# Engineering a helical minibinder against a Leptospira SLBB domain protein

The target was an SLBB domain protein from Leptospira, possibly a single domain of it: MFLKITKYLVAGLIVSCFAFYLKEHPEIRNHIYTPEMIEVSIKGPVKHPGVYNLESGSTGRDLIEKAGGLLPGASVKIEENGLNQLLVDGQALDLGKR

The starting design was a minibinder of 67 residues: DILFIIQKFANKFITDMVVKEIEEELRKKNPEAYEQQLKVRKKHVEKSSKKLDKIFTKITSYVLSLD

Predicted starting complex, target first:
């Protein structure tokens, strides 16, 4: 009788302690809550063109930043339309020449 | 069962805290795309919450099986 009640109390306590531990340790918590990743490529006047892995829901602006930013003197129409919209898995972002 | 309720409450507590952190980060980083990014991230948080439920279930099952 008492051993069964003790097991239930111990199990509940361990779950509560683990939840509290996760509250205090964001790095472990982030491993459990890992966002889905997408693979995108960037070409054009950026510092490091290539293929990158980004979190699902990233924008073209985030991809450019990860690529090291635009090259000095680069003339790219980066406003509206493409750079504030979400990227799709397998998308190729081509910023044009130079 | 009492253990089931404890598991659900603990899961909700952690999940709600994670969502609040994501909201703050997204609002600070890129407010123009905030609502679109938040929608995607919440879907992934929901999937991860189910993963956490499985971890809790493994813990309770193990403890209950001990002598």
């Amino acid at each position: 009788m008492f051993l069964k009640i003790t097991k239930y109390l111990v199990a509940g306590l361990i779950v509560s302690c683990f939840a509290f531990y996760l509250k205090e340790h964001p790095e472990i918590r982030n491993h459990i809550y890992t966002p889905e990743m997408i693979e995108v490529s960037i070409k054009g006047p950026v510092k490091h063109p290539g293929v990158y892995n980004l979190e699902s829901g990233s924008t073209g602006r985030d991809l450019i930043e990860k690529a090291g930013g635009l090259l000095p003197g680069a003339s790219v129409k980066i406003e509206e339309n493409g750079l504030n919209q979400l990227l799709v898995d397998g998308q190729a972002l081509d910023l044009g020449k130079r | 069962d009492i253990l089931f309720i404890i598991q659900k409450f603990a899961n909700k507590f952690i999940t709600d805290m994670v969502v609040k952190e994501i909201e703050e980060e997204l609002r600070k980083k890129n407010p123009e795309a905030y609502e679109q990014q938040l929608k995607v991230r919440k879907k992934h948080v929901e999937k991860s919450s189910k993963k956490l439920d499985k971890i809790f279930t493994k813990i309770t099952s193990y403890v209950l099986s001990l002598d």

The site ran from a largely hydrophobic helical stretch of the target, Lys7 to Lys23, past Arg29, Ile32 and Tyr33, to loops around Ser56 and Asn84. Two binder helices lay along this surface. All structures and outcomes described here were computed, and none was checked by experiment. Each mutant was made from, and compared with, the best sequence so far, called the working design.

## Helix 2 and the target's loops

The calculation for p.Glu32Pro/p.Val45Leu gave essentially unaltered binding. Binder Glu32 had hydrogen-bonded to target Asn84, which proline only grazed, while leucine at 45 rested on target Tyr33 as valine had. A new salt bridge from binder Lys29 to target Asp62 may have offset the lost bond. The starting design was retained.

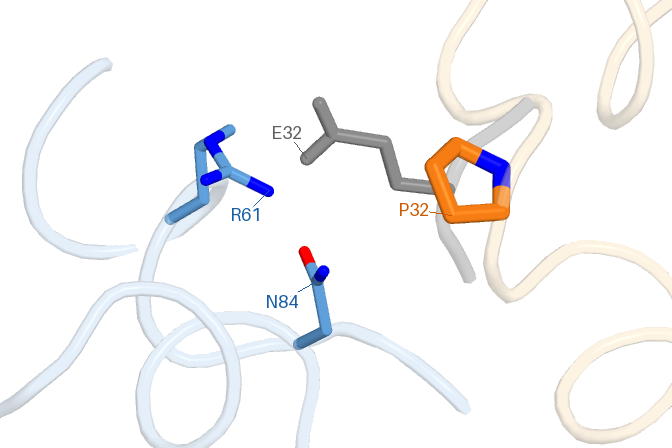
Binder p.Glu32Pro near target Arg61 and Asn84, with the old side chain gray, the new one orange and target residues blue. The close-ups each come from a single predicted structure, whose polar contacts are dashed; the text counts only contacts that most of the models share.

Under p.Ala10Asn/p.His44Asn, predicted affinity went up. In helix 1, Ala10 had scarcely reached the target, whereas asparagine hydrogen-bonded to target Ser16 and lay against Ala19. In helix 2, Asn44 gave up most of histidine's packing against target Glu36 and Ser56. The new bond was a plausible source of the gain, although neither replacement was tested alone. Both entered the working design.

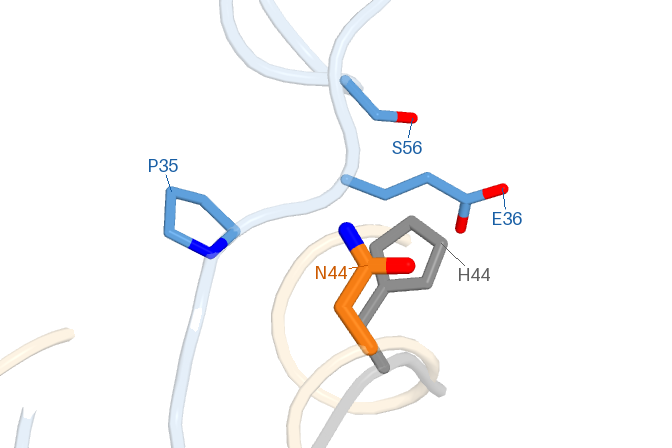
Binder p.His44Asn beside target Pro35, Glu36 and Ser56.

With p.Gln36Met/p.Asn44Lys/p.Ile59Val present, the binder's modelled hold loosened. Gln36 had touched target Leu86, Asn44 had skimmed Glu36 and Ser56, and Ile59 had covered the target's hydrophobic Ile14, Val15 and Phe18. The mutant could not be placed reliably on the target, so the cause remained unresolved, and it was discarded.

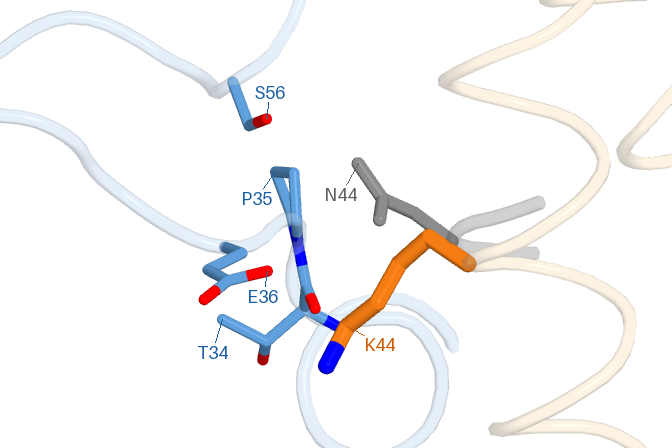
Binder p.Asn44Lys with target Thr34, Pro35, Glu36 and Ser56.

The replacement p.Gln37Tyr was predicted to reduce affinity. Glutamine had lain against target Thr59 and hydrogen-bonded to Asp62 and the backbone of Gly57. No dependable arrangement emerged for tyrosine, but a rigid ring probably could not reproduce the bonds of a slender, flexible amide. Gln37 stayed.

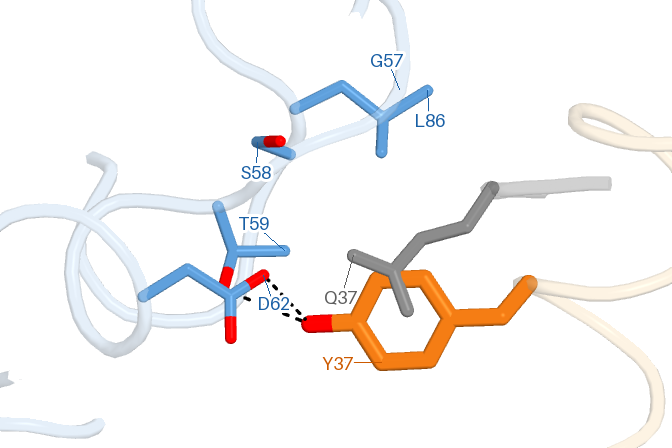
Binder p.Gln37Tyr among target Gly57, Thr59 and Asp62.

In the model, p.Ser48Gln rendered the binder stickier toward the target. Serine had bonded to the backbone of target Ile32; the longer glutamine reached Thr34 instead and still leaned on Tyr33. Binder Asn44 gained a bond to the backbone of target Thr34, and binder Lys51 settled against target Ile32, although some packing on target Phe18 and Leu22 was lost. Better pairing with this loop likely explained the gain, and Gln48 was carried forward.

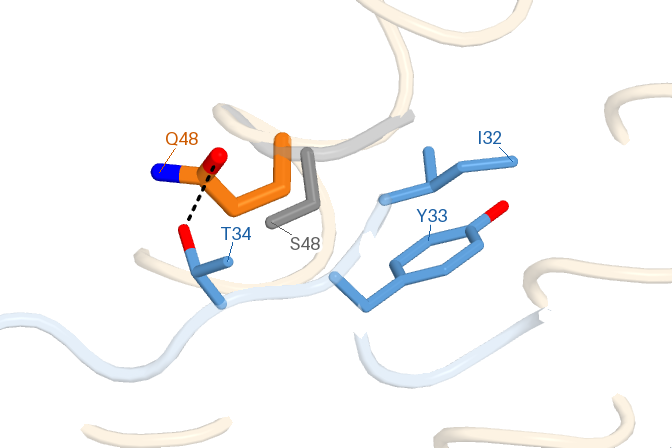
Binder p.Ser48Gln alongside target Ile32, Tyr33 and Thr34.

The replacement p.Thr57Asp seemed to diminish predicted affinity greatly. Thr57, in helix 2, had made no persistent contact with the target, and the mutant's position was uncertain, so contacts did not explain the loss. The working design was unchanged.

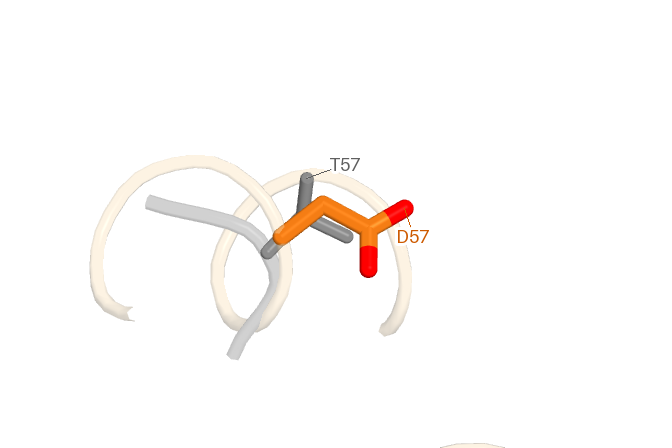
Binder p.Thr57Asp, with no target residue near enough to draw.

## Helix 1 and the surface from target Tyr8 to Tyr33

Computation for p.Leu3Ala/p.Val18Trp gave much weaker binding. Alanine at 3 kept leucine's contact with target Tyr8 but lost Ala11. Tryptophan at 18 added target Ile32 to valine's partners, Arg29 and Tyr33, yet binder Ile14 and Thr15 both lost their contacts with Tyr33. The large ring may have displaced its neighbors, or the shortened side chain may have left a gap. Neither replacement was kept.

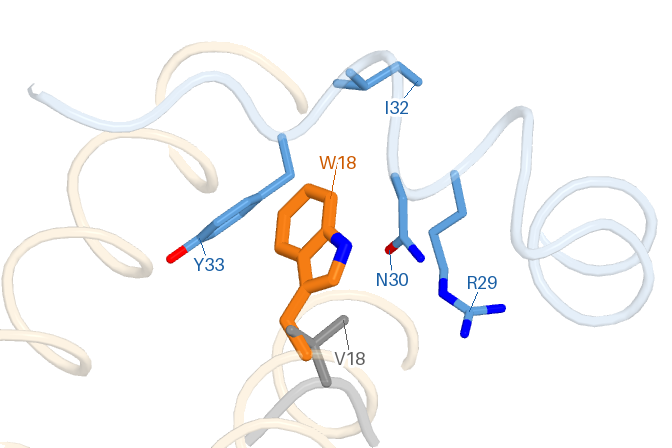
Binder p.Val18Trp beside target Arg29, Ile32 and Tyr33.

Under p.Ile14Met/p.Val40Trp, expected affinity fell sharply. Ile14 had nestled among target Ala19, Lys23, Arg29 and Tyr33, while Val40, in helix 2, had fitted against target Ser56 and Gly57. Tryptophan might have crowded that loop, but without a trustworthy complex neither replacement could be singled out. Both were dropped.

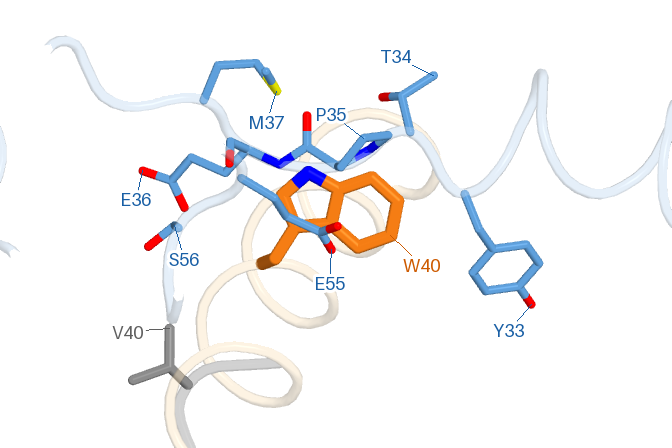
Binder p.Val40Trp, overlaid on the earlier design's pose, near target Glu36, Glu55 and Ser56.

Once p.Asn10Asp/p.Glu32Gln/p.Gln36His was present, the predicted hold loosened markedly. Asp10 preserved the contacts with target Ser16 and Ala19, and His36 still met Leu86, but Gln32 lost the hydrogen bond to target Asn84. Binder Asn44 and Gln48 also rearranged their bonds around target Thr34. Partly burying a charge at 10 could have been costly despite the unchanged contacts, though this was not isolated. The mutant was set aside.

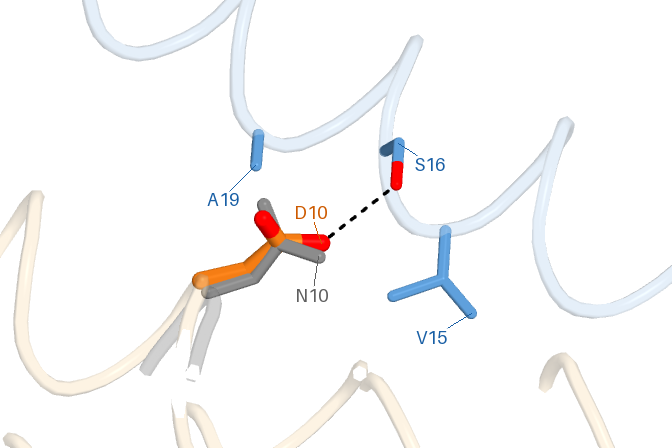
Binder p.Asn10Asp facing target Val15, Ser16 and Ala19.

## Positions outside the contact surface

Compared with the working design, p.Tyr34Ala was predicted to enhance affinity. Neither side chain at this helix 2 position touched the target consistently. Elsewhere, binder Lys29 gained a salt bridge to target Glu65 and binder Arg41 a bond to the backbone of target Ser56, while binder Val63 and Asp67 lost contact with target Lys7. Removing the ring perhaps let the helices settle differently. Ala34 was adopted.

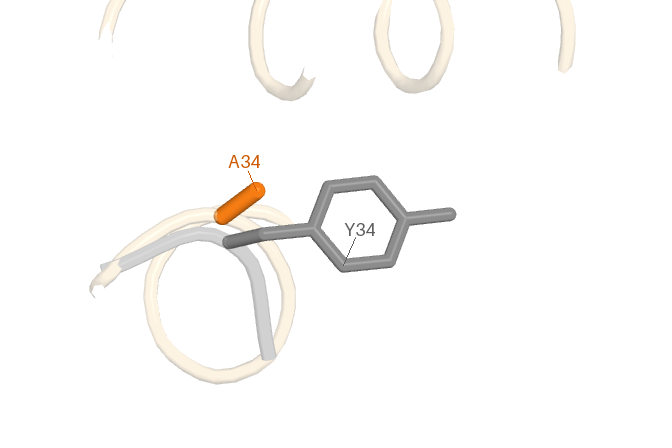
Binder p.Tyr34Ala, with no target residue within drawing range.

As modelled, p.Ile5Leu/p.Glu46Ile/p.Thr57Asp made the binder stickier. None of these positions had a lasting target contact before or after, so the interface offered no explanation. Asp57 had been strongly unfavorable alone in an earlier design, which suggested that its effect depended on the surrounding sequence. All three replacements joined the working design.

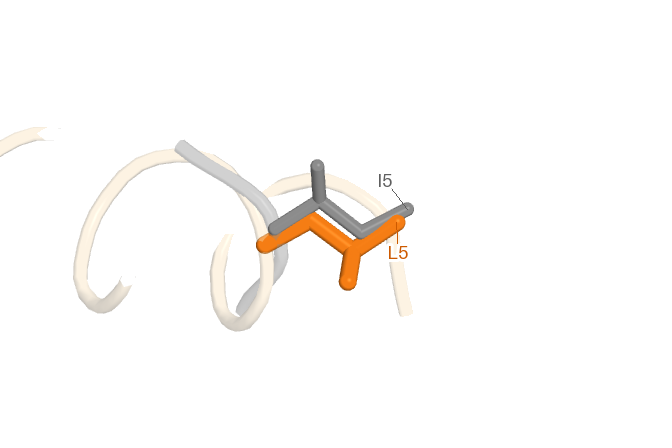
Binder p.Ile5Leu, with no target residue close enough to show.

## The helix ends and the rim of the site

The pair p.Val18Ala/p.Val63Ile appeared to diminish computed affinity. Alanine at 18 still touched target Tyr33 but no longer reached Arg29. Isoleucine at 63 kept target Ala11 while exchanging Lys7 and Val10 for Ile14. Either change could have spoiled a close fit, and both valines were retained.

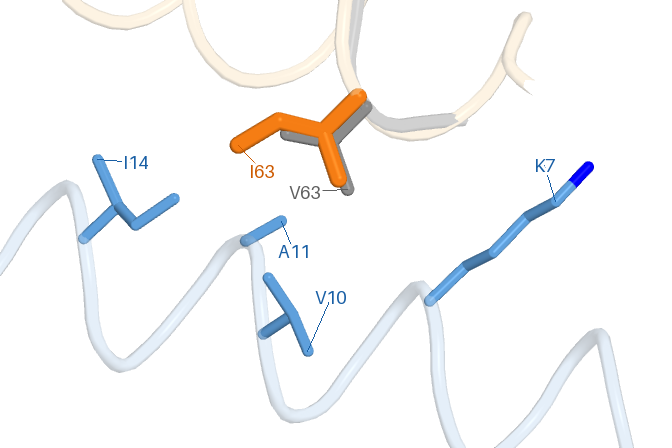
Binder p.Val63Ile near target Lys7, Val10, Ala11 and Ile14.

Weaker binding was computed for p.Leu66Glu. In the binder's tail, the backbone of Leu66 had hydrogen-bonded to target Lys7, whereas glutamate hardly met that lysine despite its opposite charge. A side chain that favors water may have drawn the tail away. Leu66 remained.

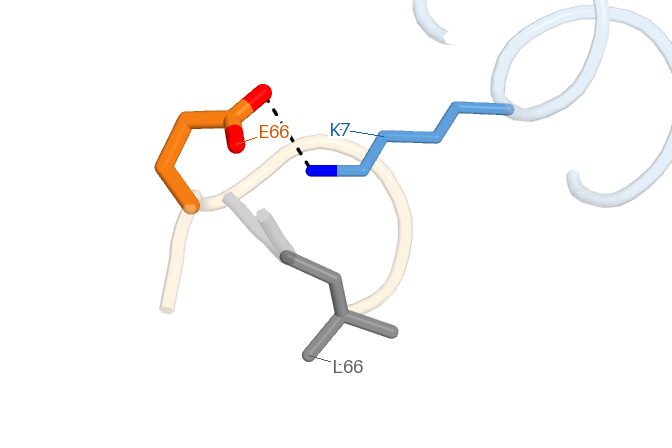
Binder p.Leu66Glu and target Lys7.

Under p.Ile6Leu/p.Asn30Lys, predicted affinity went down. Leucine at 6 covered target Gly12 as isoleucine had. In the loop between the binder's helices, Lys30 traded asparagine's bond to target Asn84 for a salt bridge with Asp62. Binder Lys29 lost its bridges to target Asp62 and Glu65, and binder Glu32 its bond to Asn84. The adjacent lysines may have competed for one acidic patch. The mutant was not kept.

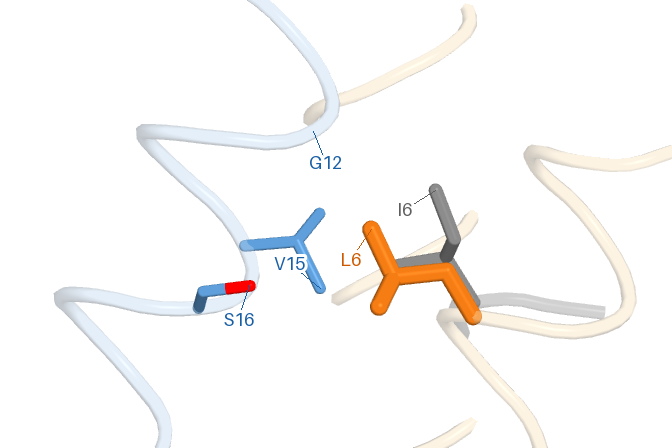
Binder p.Ile6Leu by target Gly12, Val15 and Ser16.

With p.Leu66Ile in place, the modelled hold stayed about the same. The backbone bond to target Lys7 survived, although binder Val18 lost contact with target Arg29. Isoleucine, unlike glutamate, apparently supported the tail much as leucine did. The working design stood.

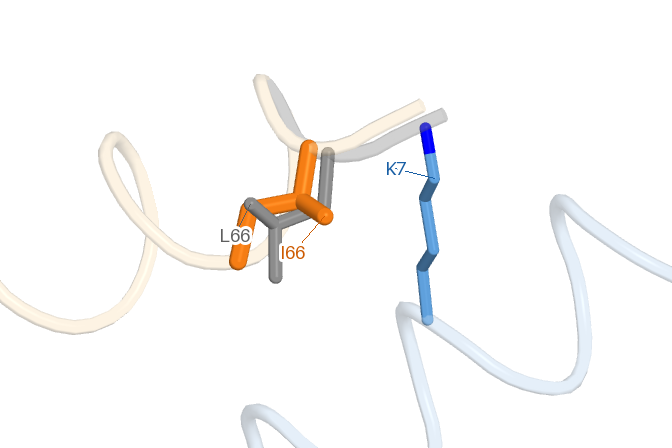
Binder p.Leu66Ile next to target Lys7.

## The polar patch around target Glu55

The combination p.Leu3Phe/p.Arg41Lys/p.Asn44Ile was predicted to reduce affinity greatly. Phenylalanine at 3 added contact with target Gly12. Lys41 kept arginine's salt bridge to target Glu55 and bond to the Ser56 backbone, but lost its packing on Glu55 and bond to Ser58. Ile44 lay against target Glu36 and could not supply asparagine's bond to the Thr34 backbone, and binder Lys51 lost its bond to the backbone of target Ile32. These losses probably outweighed a new salt bridge from binder Lys47 to target Glu36, though the replacements were not separated. None was adopted.

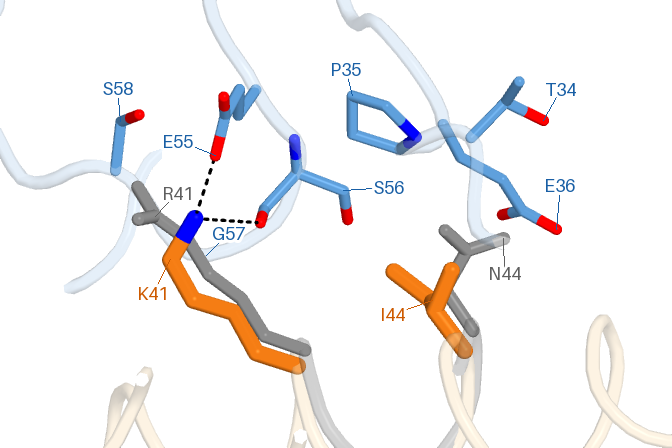
Binder p.Arg41Lys/p.Asn44Ile with target Thr34, Glu36, Glu55, Ser56 and Ser58.

## The whole interface

The best design carried p.Ile5Leu/p.Ala10Asn/p.Tyr34Ala/p.His44Asn/p.Glu46Ile/p.Ser48Gln/p.Thr57Asp. Its interface was modelled with confidence, and it was predicted to bind far better than the starting design.

Its sequence was: DILFLIQKFNNKFITDMVVKEIEEELRKKNPEAAEQQLKVRKKNVIKQSKKLDKIFDKITSYVLSLD

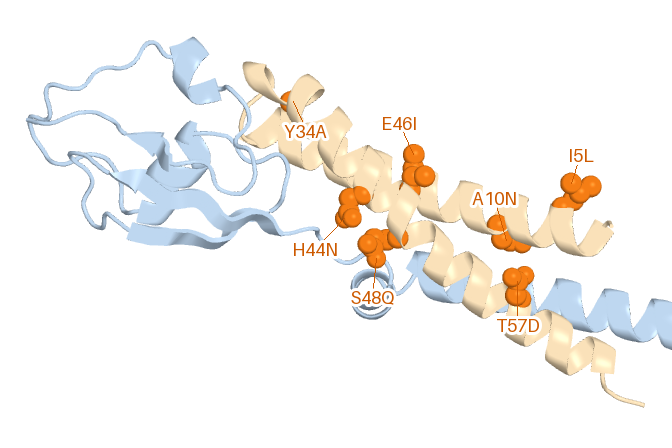
The final complex, with the target pale blue, the binder pale orange and side chains that differ from the start as orange spheres.

The predictions favored a binder with hydrophobic side chains along the target's helical surface and polar ones along its loops. Binder Leu3, Ile6, Phe56, Ile59 and Val63 covered the helical stretch, while the medium-sized Ile14 and Val18 fitted against target Arg29 and Tyr33. Neutral amides suited binder positions 10, 37, 44 and 48, where they bonded to target Ser16, Gly57, Asp62 and Thr34. Binder Lys29 and Arg41 supplied positive charge opposite target Asp62, Glu65 and Glu55, and leucine or isoleucine served at 66.

The predictions disfavored tyrosine at binder position 37 and glutamate at 66. Less certainly, because they appeared only in combinations, they also disfavored tryptophan at 18 or 40, alanine at 3 or 18, a charge at 10 or 30, and replacement of Arg41 or Asn44 by side chains less able to maintain their hydrogen bonds.